# Mutating an antibody Fv against a DUF4224 protein

The antibody Fv covers a surface of helices and loops on a DUF4224 domain-containing protein from Pseudomonadota. The site begins at the target's N-terminus and mixes acidic, basic and hydrophobic side chains. All structures here are computed, and every statement about binding comes from a prediction, not a measurement.

Target sequence: MADSPYLSRDDIKALCRTPRRKGQAEFLRNNGIRHYLDAHGWPVVLWSAIESKPEPKSPPATEWKPNKAAA

Starting Fv: VH: EVQLVQSGAEVKKPGESLKISCKGSDYESNDYFIGWVRQMPGKGLEWMGDIDLGDSKTTYSEKFKVQVTISADKSISTAYLQWSSLKASDTAMYYCAQVLSRRSRERLAILFYWGQGTLVTVSS VL: DIVMTQTPLSLSVTPGQPASISCRSSQSLDHEYYIPNLHWYLQKPGQSPQLLIYKVSLRASGVPDRFSGSGSGTDFTLKISRVEAEDVGVYYCSQSNQLPVTFGQGTKVEIK

The two are predicted to dock like this:
């Protein structure tokens, strides 16, 4: 339940509209969405790849928030 | 190919209770949000609220907060929308959707996948 | 609440011609680091809404590249470079910059 810097696998399935890792990778590549592949070929997508403006030379640092009321 | 399947159409009388459902299939976990959207006959879309299926944390539009209850049963990957006492003005199409949203930041609510809708008709 | 205003509310287009829909927010959606949370949905006749464009300009899976989105501040635009018969329906813009999530009133696109 901690905030992850990555989209969940279910988020990526919805984003790409396919459960298949090759199809997911093709969608992300064809649409210019930054991603990586894990050791098993599954896409890994940072939230910054969707949220951030298109030209950061250094991406914004991931914000750390203490576990308090929802910010 | 994830899917959201909603319960069937309902015909109700004013004052009756109702609970409609939205079941996710082919999801790997309960690590996603389900949102509810109302569309009154001939009208546009209204966001009602959403629920984190993983921890049952809900967020409501203030307009709907006292009108409905959003809940979930994560053991069967199902979200619910519930009225304790229906009114004729509740007649509408109700959609559920998978919401892309980040837990620790201001809401990023992109409605990525939509259920087929549940028509609720409330009349005497 | 952030009010989203669409223009036009109705649009009749000859097939193969371009179309453009405007969406204006009552407050700026700009952020120093983040793309505005401005999204577009299409509801074809008799169907559920479907995501078309998110984060101003990103196409959802399966959306043809004749659809493009742009804008900043309070003014956003959806463009269809060549309208096809399958593009008929009601287009909604939406913001999720702040709660409650709000939608525009919709733009009905028809073929003439």
């Amino acid at each position: 339940m901690a905030d992850s810097p990555y989209l969940s696998r279910d988020d990526i399935k919805a984003l790409c509209r396919t459960p298949r890792r090759k199809g997911q990778a093709e969608f992300l590549r064809n649409n210019g969405i930054r991603h990586y592949l894990d050791a098993h070929g599954w896409p890994v997508v940072l939230w910054s790849a969707i949220e951030s403006k298109p030209e950061p030379k250094s991406p914004p640092a991931t914000e750390w928030k203490p576990n308090k009321a929802a910010a | 190919e994830v899917q959201l399947v909603q319960s069937g159409a309902e015909v109700k009388k004013p004052g009756e209770s109702l609970k409609i459902s939205c079941k996710g299939s082919d999801y790997e976990s309960n690590d996603y949000f389900i949102g509810w959207v109302r569309q009154m006959p001939g009208k546009g879309l209204e966001w009602m609220g959403d629920i984190d299926l993983g921890d049952s944390k809900t967020t409501y539009s203030e307009k709907f907060k006292v009108q409905v209850t959003i809940s979930a049963d994560k053991s069967i990957s199902t979200a619910y929308l519930q009225w304790s006492s229906l009114k004729a003005s509740d007649t509408a199409m109700y959609y559920c959707a998978q919401v892309l949203s980040r837990r620790s930041r201001e809401r990023l609510a992109i409605l990525f996948y939509w259920g087929q809708g549940t028509l609720v008709t409330v009349s005497s | 609440d952030i009010v989203m205003t669409q223009t036009p509310l109705s649009l009749s287009v000859t097939p193969g011609q371009p179309a453009s829909i405007s969406c204006r927010s009552s407050q700026s959606l700009d952020h120093e680091y983040y793309i505005p949370n401005l999204h577009w949905y299409l509801q074809k006749p008799g169907q559920s809404p479907q995501l078309l464009i998110y984060k101003v300009s990103l196409r959802a899976s399966g959306v043809p590249d004749r659809f493009s989105g742009s804008g900043s501040g309070t003014d956003f635009t959806l463009k269809i470079s060549r309208v096809e018969a399958e593009d008929v329906g009601v287009y909604y813009c939406s913001q999720s910059n702040q709660l409650p999530v709000t939608f525009g009133q919709g733009t009905k696109v028809e073929i003439k």

Numbering runs sequentially along each chain, not by an antibody scheme. Each round mutates the reference, meaning the best design so far, and is compared with it.

## Round 1: heavy-chain Y113F, light-chain Y33Q

Heavy-chain Y113 rests against target A14 and R17, and light-chain Y33 forms a backbone-to-backbone hydrogen bond with target K53. The variant ranks about level, so the start remains the reference. F113 has no steady contact, while Q33 keeps the bond, which needs no particular side chain.

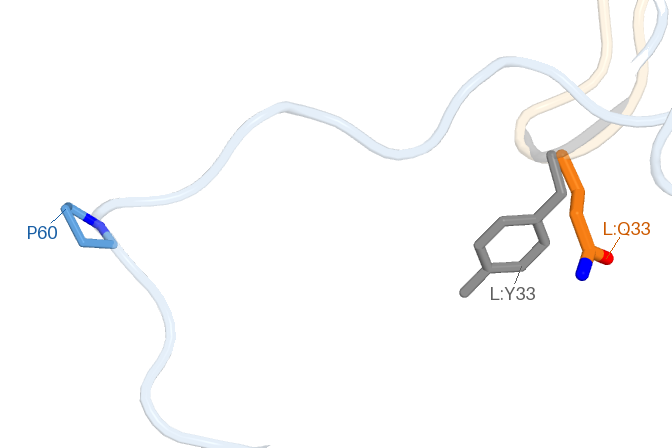
Light-chain Y33Q near target P60, with the old side chain gray, the new one orange and the target blue. The close-ups each come from a single predicted structure, whose polar contacts are dashed; the description keeps to bonds found in a majority of the models.

## Round 2: heavy-chain R102L, light-chain K55H

Heavy-chain R102, in CDR-H3, lies on target W47 and forms salt bridges with D3 and E51. Light-chain K55, in CDR-L2, touches target I50 and E51. The pair is predicted to weaken binding greatly and is dropped. No reliable pose emerges. Losing positive charge beside acidic residues is a plausible cause, though either mutation could be responsible.

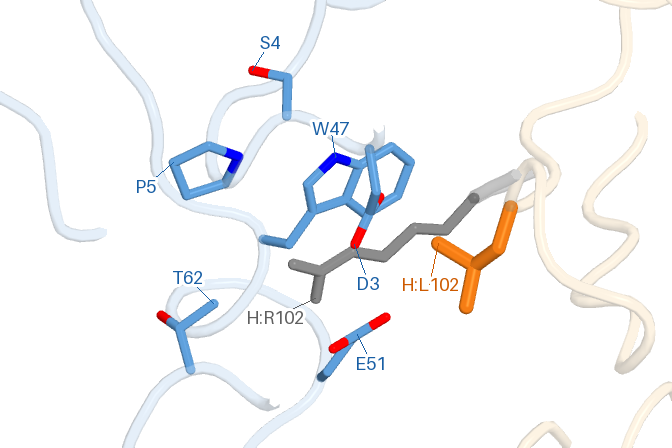
Heavy-chain R102L overlaid on the reference pose, near target D3, W47 and E51.

## Round 3: heavy-chain R103L and R105Y

In CDR-H3, R103 contacts target M1, and R105 grazes target E51. This variant ranks lower and is set aside. Its pose is too uncertain to read, but the arginines may help by complementing the target's nearby negative charge.

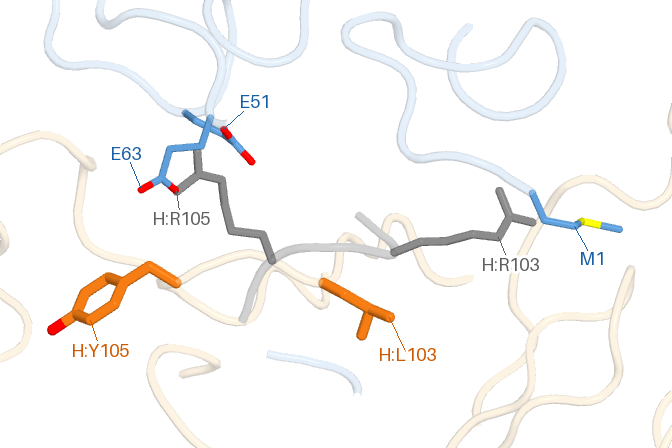
Heavy-chain R103L and R105Y overlaid on the reference pose, with target M1, E51 and E63.

## Round 4: heavy-chain D52Y

D52, in CDR-H2, makes no lasting contact with the target. Tyrosine here is predicted to strengthen binding, and the variant becomes the reference. Y52 has no steady contact either, although heavy-chain R103 gains a backbone hydrogen bond to target D3. The effect may be indirect, perhaps through the positioning of neighboring loops.

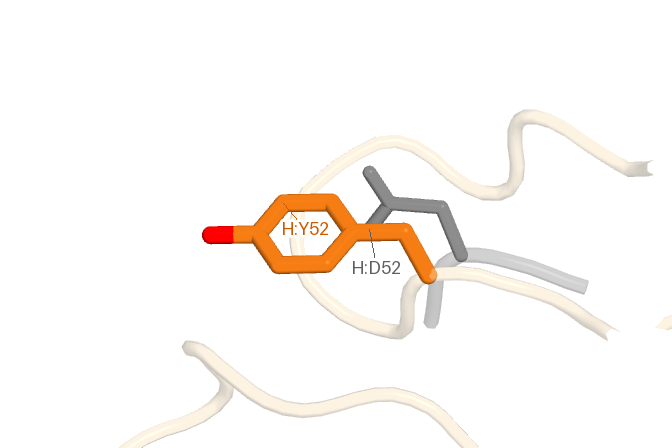
Heavy-chain D52Y, with no target residue close enough to draw.

## Round 5: heavy-chain F112L, light-chain Y54W

Heavy-chain F112, in CDR-H3, sits against target A14 and L15, and light-chain framework residue Y54 also meets L15. Together the mutations are predicted to stabilize the complex, and both enter the reference.

L112 keeps its packing and restores the starting design's backbone hydrogen bond to target R17. W54 spans target L15, I33 and I50. Heavy-chain E1, V2 and Q98 gain contacts with target R17, A14 and D11, respectively, while light-chain K55 loses a hydrogen bond to target E51. The larger indole ring may cover the hydrophobic patch better, but neither mutation is tested alone.

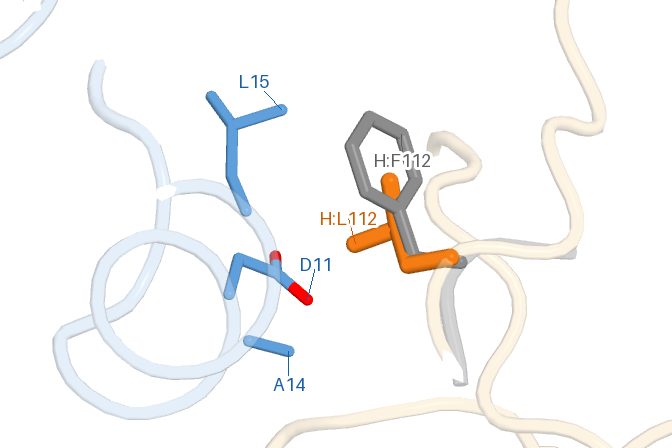
Heavy-chain F112L beside target D11, A14 and L15.

## Round 6: heavy-chain E28H and Y113D

E28, in CDR-H1, forms a salt bridge with target K13 and a backbone hydrogen bond to target D10, whose like charge lies close. Y113 leans on target R17. Predicted binding is essentially unchanged, and neither mutation is kept. H28 retains the backbone bond and meets target R9, but D113 has no steady contact, and heavy-chain E1 and V2 lose their packing. Reduced repulsion may offset these losses and that of the salt bridge.

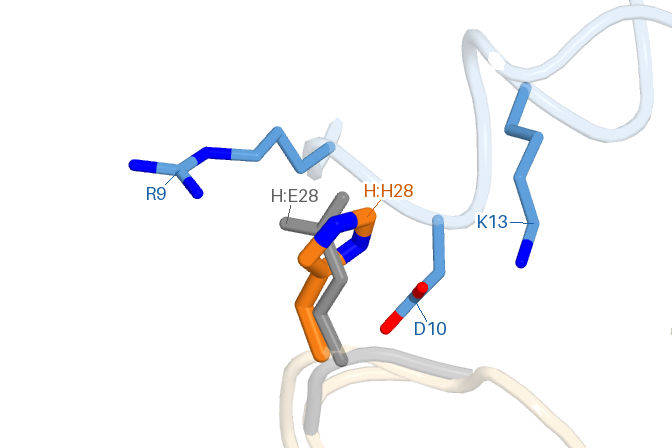
Heavy-chain E28H with target R9, D10 and K13.

## Round 7: heavy-chain R102F

R102 pairs with target D3 and E51 while resting on W47. The phenylalanine variant is expected to be a much weaker binder and is discarded. F102 touches W47 and E51 but cannot form salt bridges, and heavy-chain E1 leaves target R17. Packing apparently cannot replace charge pairing here.

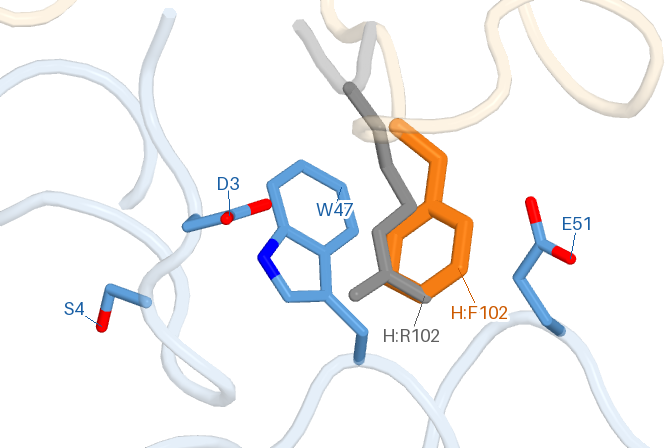
Heavy-chain R102F among target D3, S4, W47 and E51.

## Round 8: heavy-chain V99I, light-chain Y33L

Heavy-chain V99, in CDR-H3, just brushes target D11, and light-chain Y33, in CDR-L1, bonds to the backbone of target K53. The ranking hardly moves, so the reference stands. Both contacts persist, again suggesting that light-chain position 33 works through its backbone.

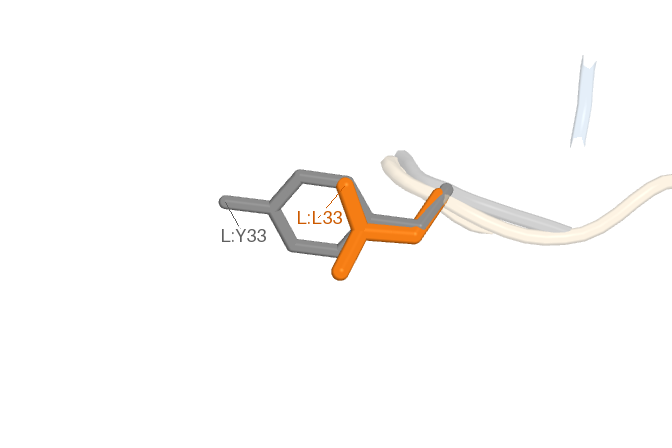
Light-chain Y33L, with no target residue within drawing range.

## Round 9: heavy-chain R102S, light-chain S61N

Heavy-chain R102 bridges target D3 and E51. Light-chain S61, in CDR-L2, hydrogen-bonds to the backbone of target C16 and fits against C16, R17 and F27. The combination is predicted to destabilize the complex and is not kept.

S102 still touches target W47 but has no salt bridges. N61 preserves the serine's contacts and adds a backbone hydrogen bond to R17. Heavy-chain E28 gains target R9, and heavy-chain E1 loses R17. Given round 7, the missing arginine is the likelier cause.

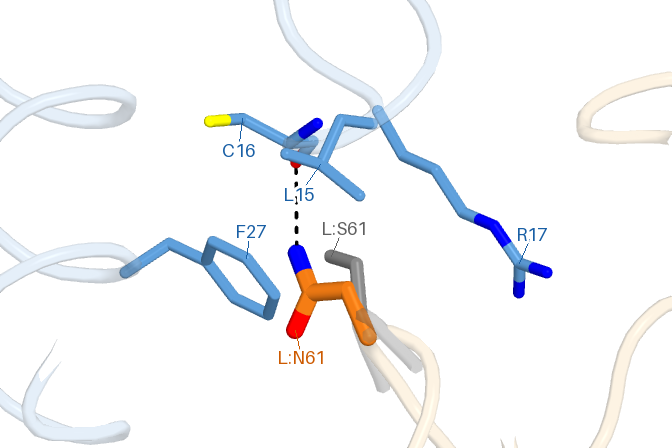
Light-chain S61N beside target L15, C16, R17 and F27.

## Round 10: heavy-chain D26E and R103Q

D26, in CDR-H1, bonds through its backbone to target K13. R103 has both a backbone hydrogen bond and a salt bridge with target D3. The variant ranks alongside the reference, which stays. E26 keeps its bond, while Q103 trades D3 for contact with target A2. This salt bridge seems dispensable, perhaps because heavy-chain R102 also engages D3.

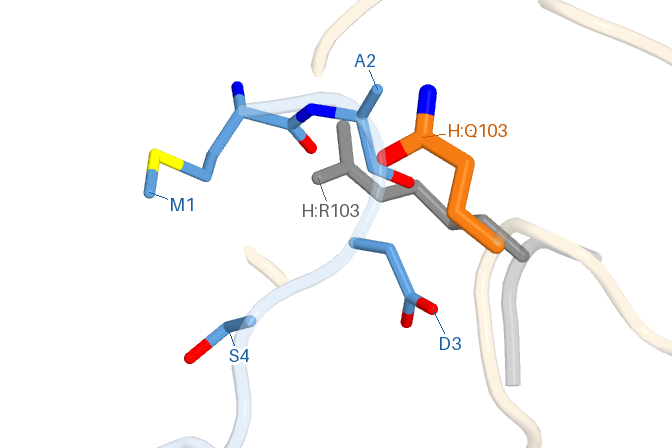
Heavy-chain R103Q with target M1, A2, D3 and S4.

## Round 11: light-chain Y34F

Y34, in CDR-L1, lies against target E51. Removing its hydroxyl leaves predicted binding about the same, and the mutation is not adopted. F34 holds the same contact, so the hydroxyl appears unimportant. Elsewhere, heavy-chain S104 loses a backbone hydrogen bond to target D3.

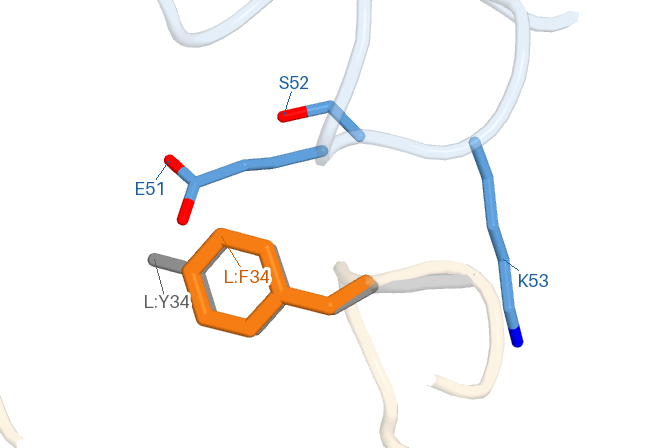
Light-chain Y34F near target E51, S52 and K53.

## Round 12: heavy-chain V99I

V99 makes only glancing contact with target D11. On its own, isoleucine ranks neither higher nor lower, and valine stays. I99 is just as marginal, so its extra carbon seems to find nothing to fill.

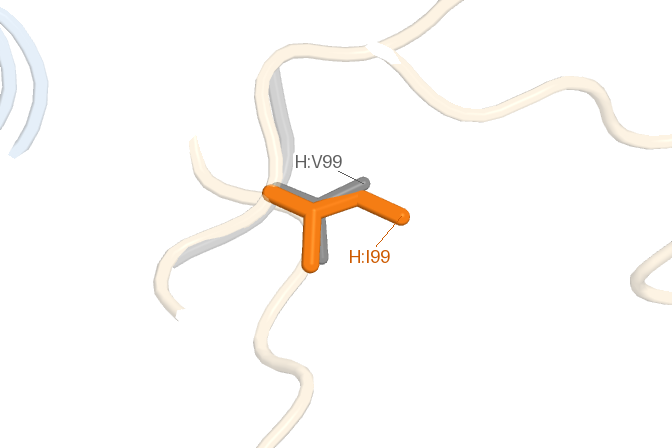
Heavy-chain V99I, with no target residue near enough to show.

## Round 13: heavy-chain Y113W

Y113, at the end of CDR-H3, contacts target R17. The variant is expected to bind about as well, and the reference is unchanged. W113 only skims target A14 and R17, and heavy-chain E1 loses R17. Together with rounds 1 and 6, this suggests that position 113 contributes little.

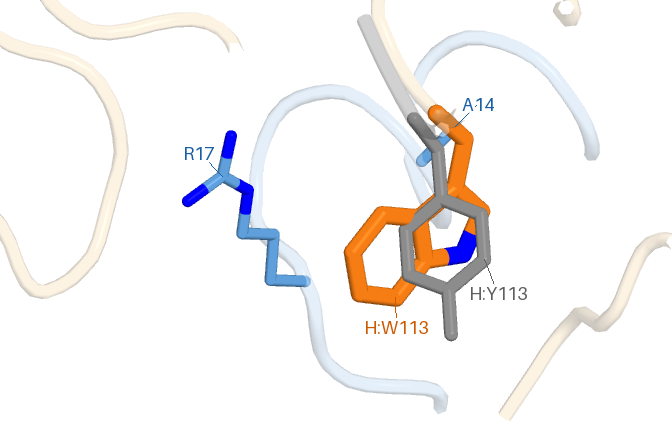
Heavy-chain Y113W beside target A14 and R17.

## Round 14: heavy-chain R102W

R102 sits on target W47, with its charge shared between D3 and E51. Tryptophan ranks lower, so arginine is retained. W102 lies against D3 and W47 without either salt bridge. Loss of positive charge, common to all four replacements at this position, is the likely reason.

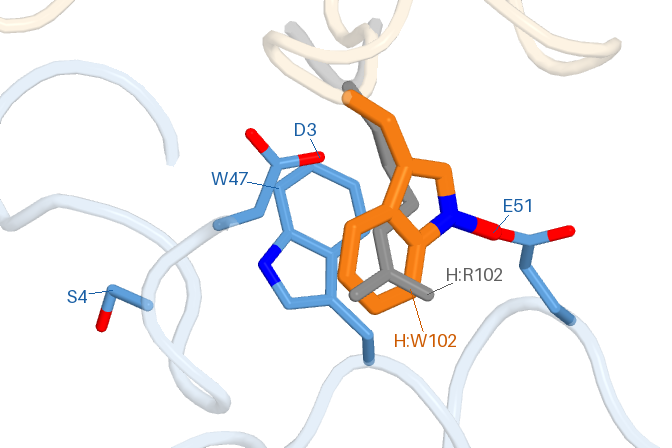
Heavy-chain R102W among target D3, S4, W47 and E51.

## Round 15: heavy-chain D31K and L100K

D31, in CDR-H1, touches target S8 and bonds to it through the backbone. L100, in CDR-H3, nestles among target L7, D11, W47 and I50. The two lysines are predicted to destabilize the complex severely and are rejected. The pose cannot be placed with confidence. Burying a charge in the largely hydrophobic site of L100 would probably be costly, but D31K may contribute too.

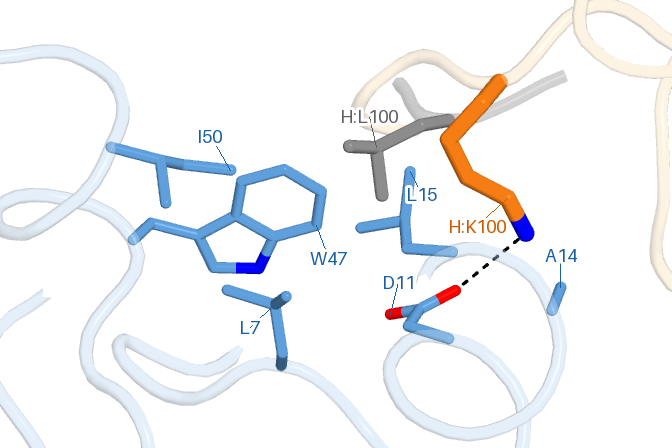
Heavy-chain L100K with target L7, D11, L15, W47 and I50.

## Round 16: heavy-chain S29G and S101R

S29, in CDR-H1, hydrogen-bonds to target D10 through both backbone and side chain. S101, in CDR-H3, grazes target W47. This variant is expected to be a stronger binder and becomes the reference. G29 keeps only the backbone bond, and R101 still scarcely reaches W47, so the contacts do not explain the gain. Glycine may ease the loop's conformation, or arginine may add attraction to the target's acidic residues.

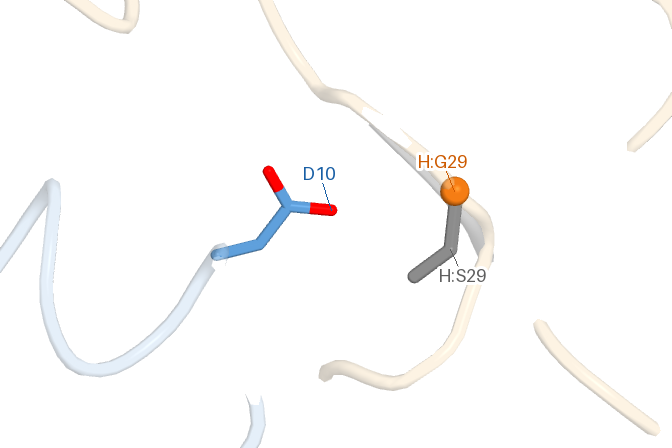
Heavy-chain S29G beside target D10.

## Round 17: light-chain Y34L and W54F

Y34 contacts target E51, and W54 covers target L15, I33 and I50. Predicted stability is little changed, and neither mutation carries forward. L34 keeps E51, while F54 meets target L15 and F27. Heavy-chain L108 gains target E51, and light-chain E32 and K55 gain target K53 and I50, respectively, possibly compensating for the smaller ring.

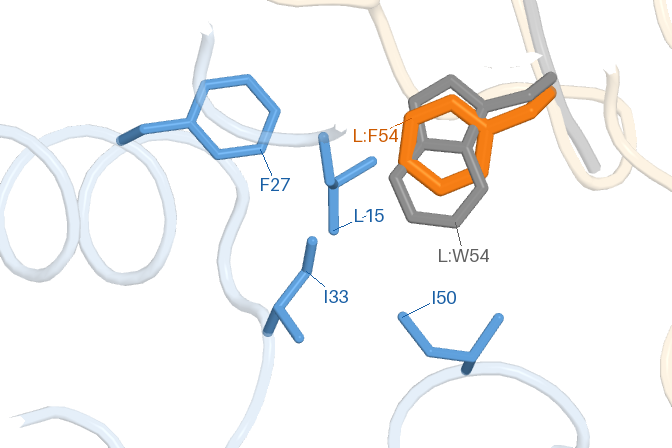
Light-chain W54F with target L15, F27, I33 and I50.

## Round 18: heavy-chain S104D

S104, in CDR-H3, bonds to target D3 through its backbone and its hydroxyl. Aspartate ranks about the same, leaving the reference in place. D104 has no stable contact, as might be expected beside another acid, while heavy-chain L108 gains target E51. The serine's bonds appear replaceable.

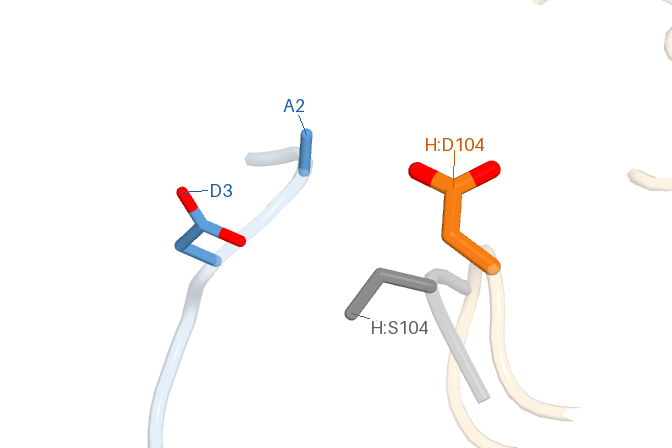
Heavy-chain S104D near target A2 and D3.

## The resulting design

The best design is the round 16 variant, carrying heavy-chain S29G, D52Y, S101R and F112L with light-chain Y54W. It ranks far higher than the start, and its interface is predicted with confidence.

Final Fv: VH: EVQLVQSGAEVKKPGESLKISCKGSDYEGNDYFIGWVRQMPGKGLEWMGDIYLGDSKTTYSEKFKVQVTISADKSISTAYLQWSSLKASDTAMYYCAQVLRRRSRERLAILLYWGQGTLVTVSS VL: DIVMTQTPLSLSVTPGQPASISCRSSQSLDHEYYIPNLHWYLQKPGQSPQLLIWKVSLRASGVPDRFSGSGSGTDFTLKISRVEAEDVGVYYCSQSNQLPVTFGQGTKVEIK

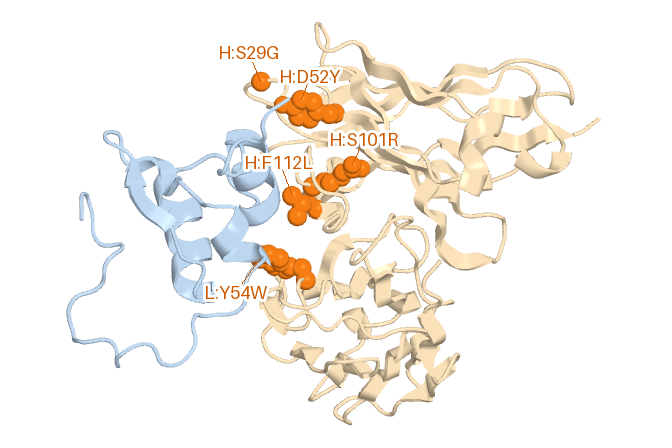
The final complex, with the target pale blue, the Fv pale orange and side chains that differ from the start as orange spheres.

## What this target wants from a binder

The predictions most clearly favor arginine at heavy-chain 102, where it pairs with target D3 and E51 over W47. They also favor hydrophobic cover for target L7, A14, L15, I33 and I50, supplied by leucines at heavy-chain 100 and 112 and an aromatic ring at light-chain 54. That evidence comes from paired mutations. Heavy-chain Y52 and the G29/R101 pair are favored too, although their direct contacts do not show why.

Around this core, backbone hydrogen bonds tie CDR-H1 to target S8, D10 and K13, and CDR-L1 to target E51 and K53. Heavy-chain 113 and light-chain 33 and 34 accept several side chains without predicted gain. The changes to avoid are a neutral residue at heavy-chain 102, hydrophobic replacements for heavy-chain R103 and R105 together, and lysines at heavy-chain 31 and 100 together, the second of which puts a charge against the target's hydrophobic patch.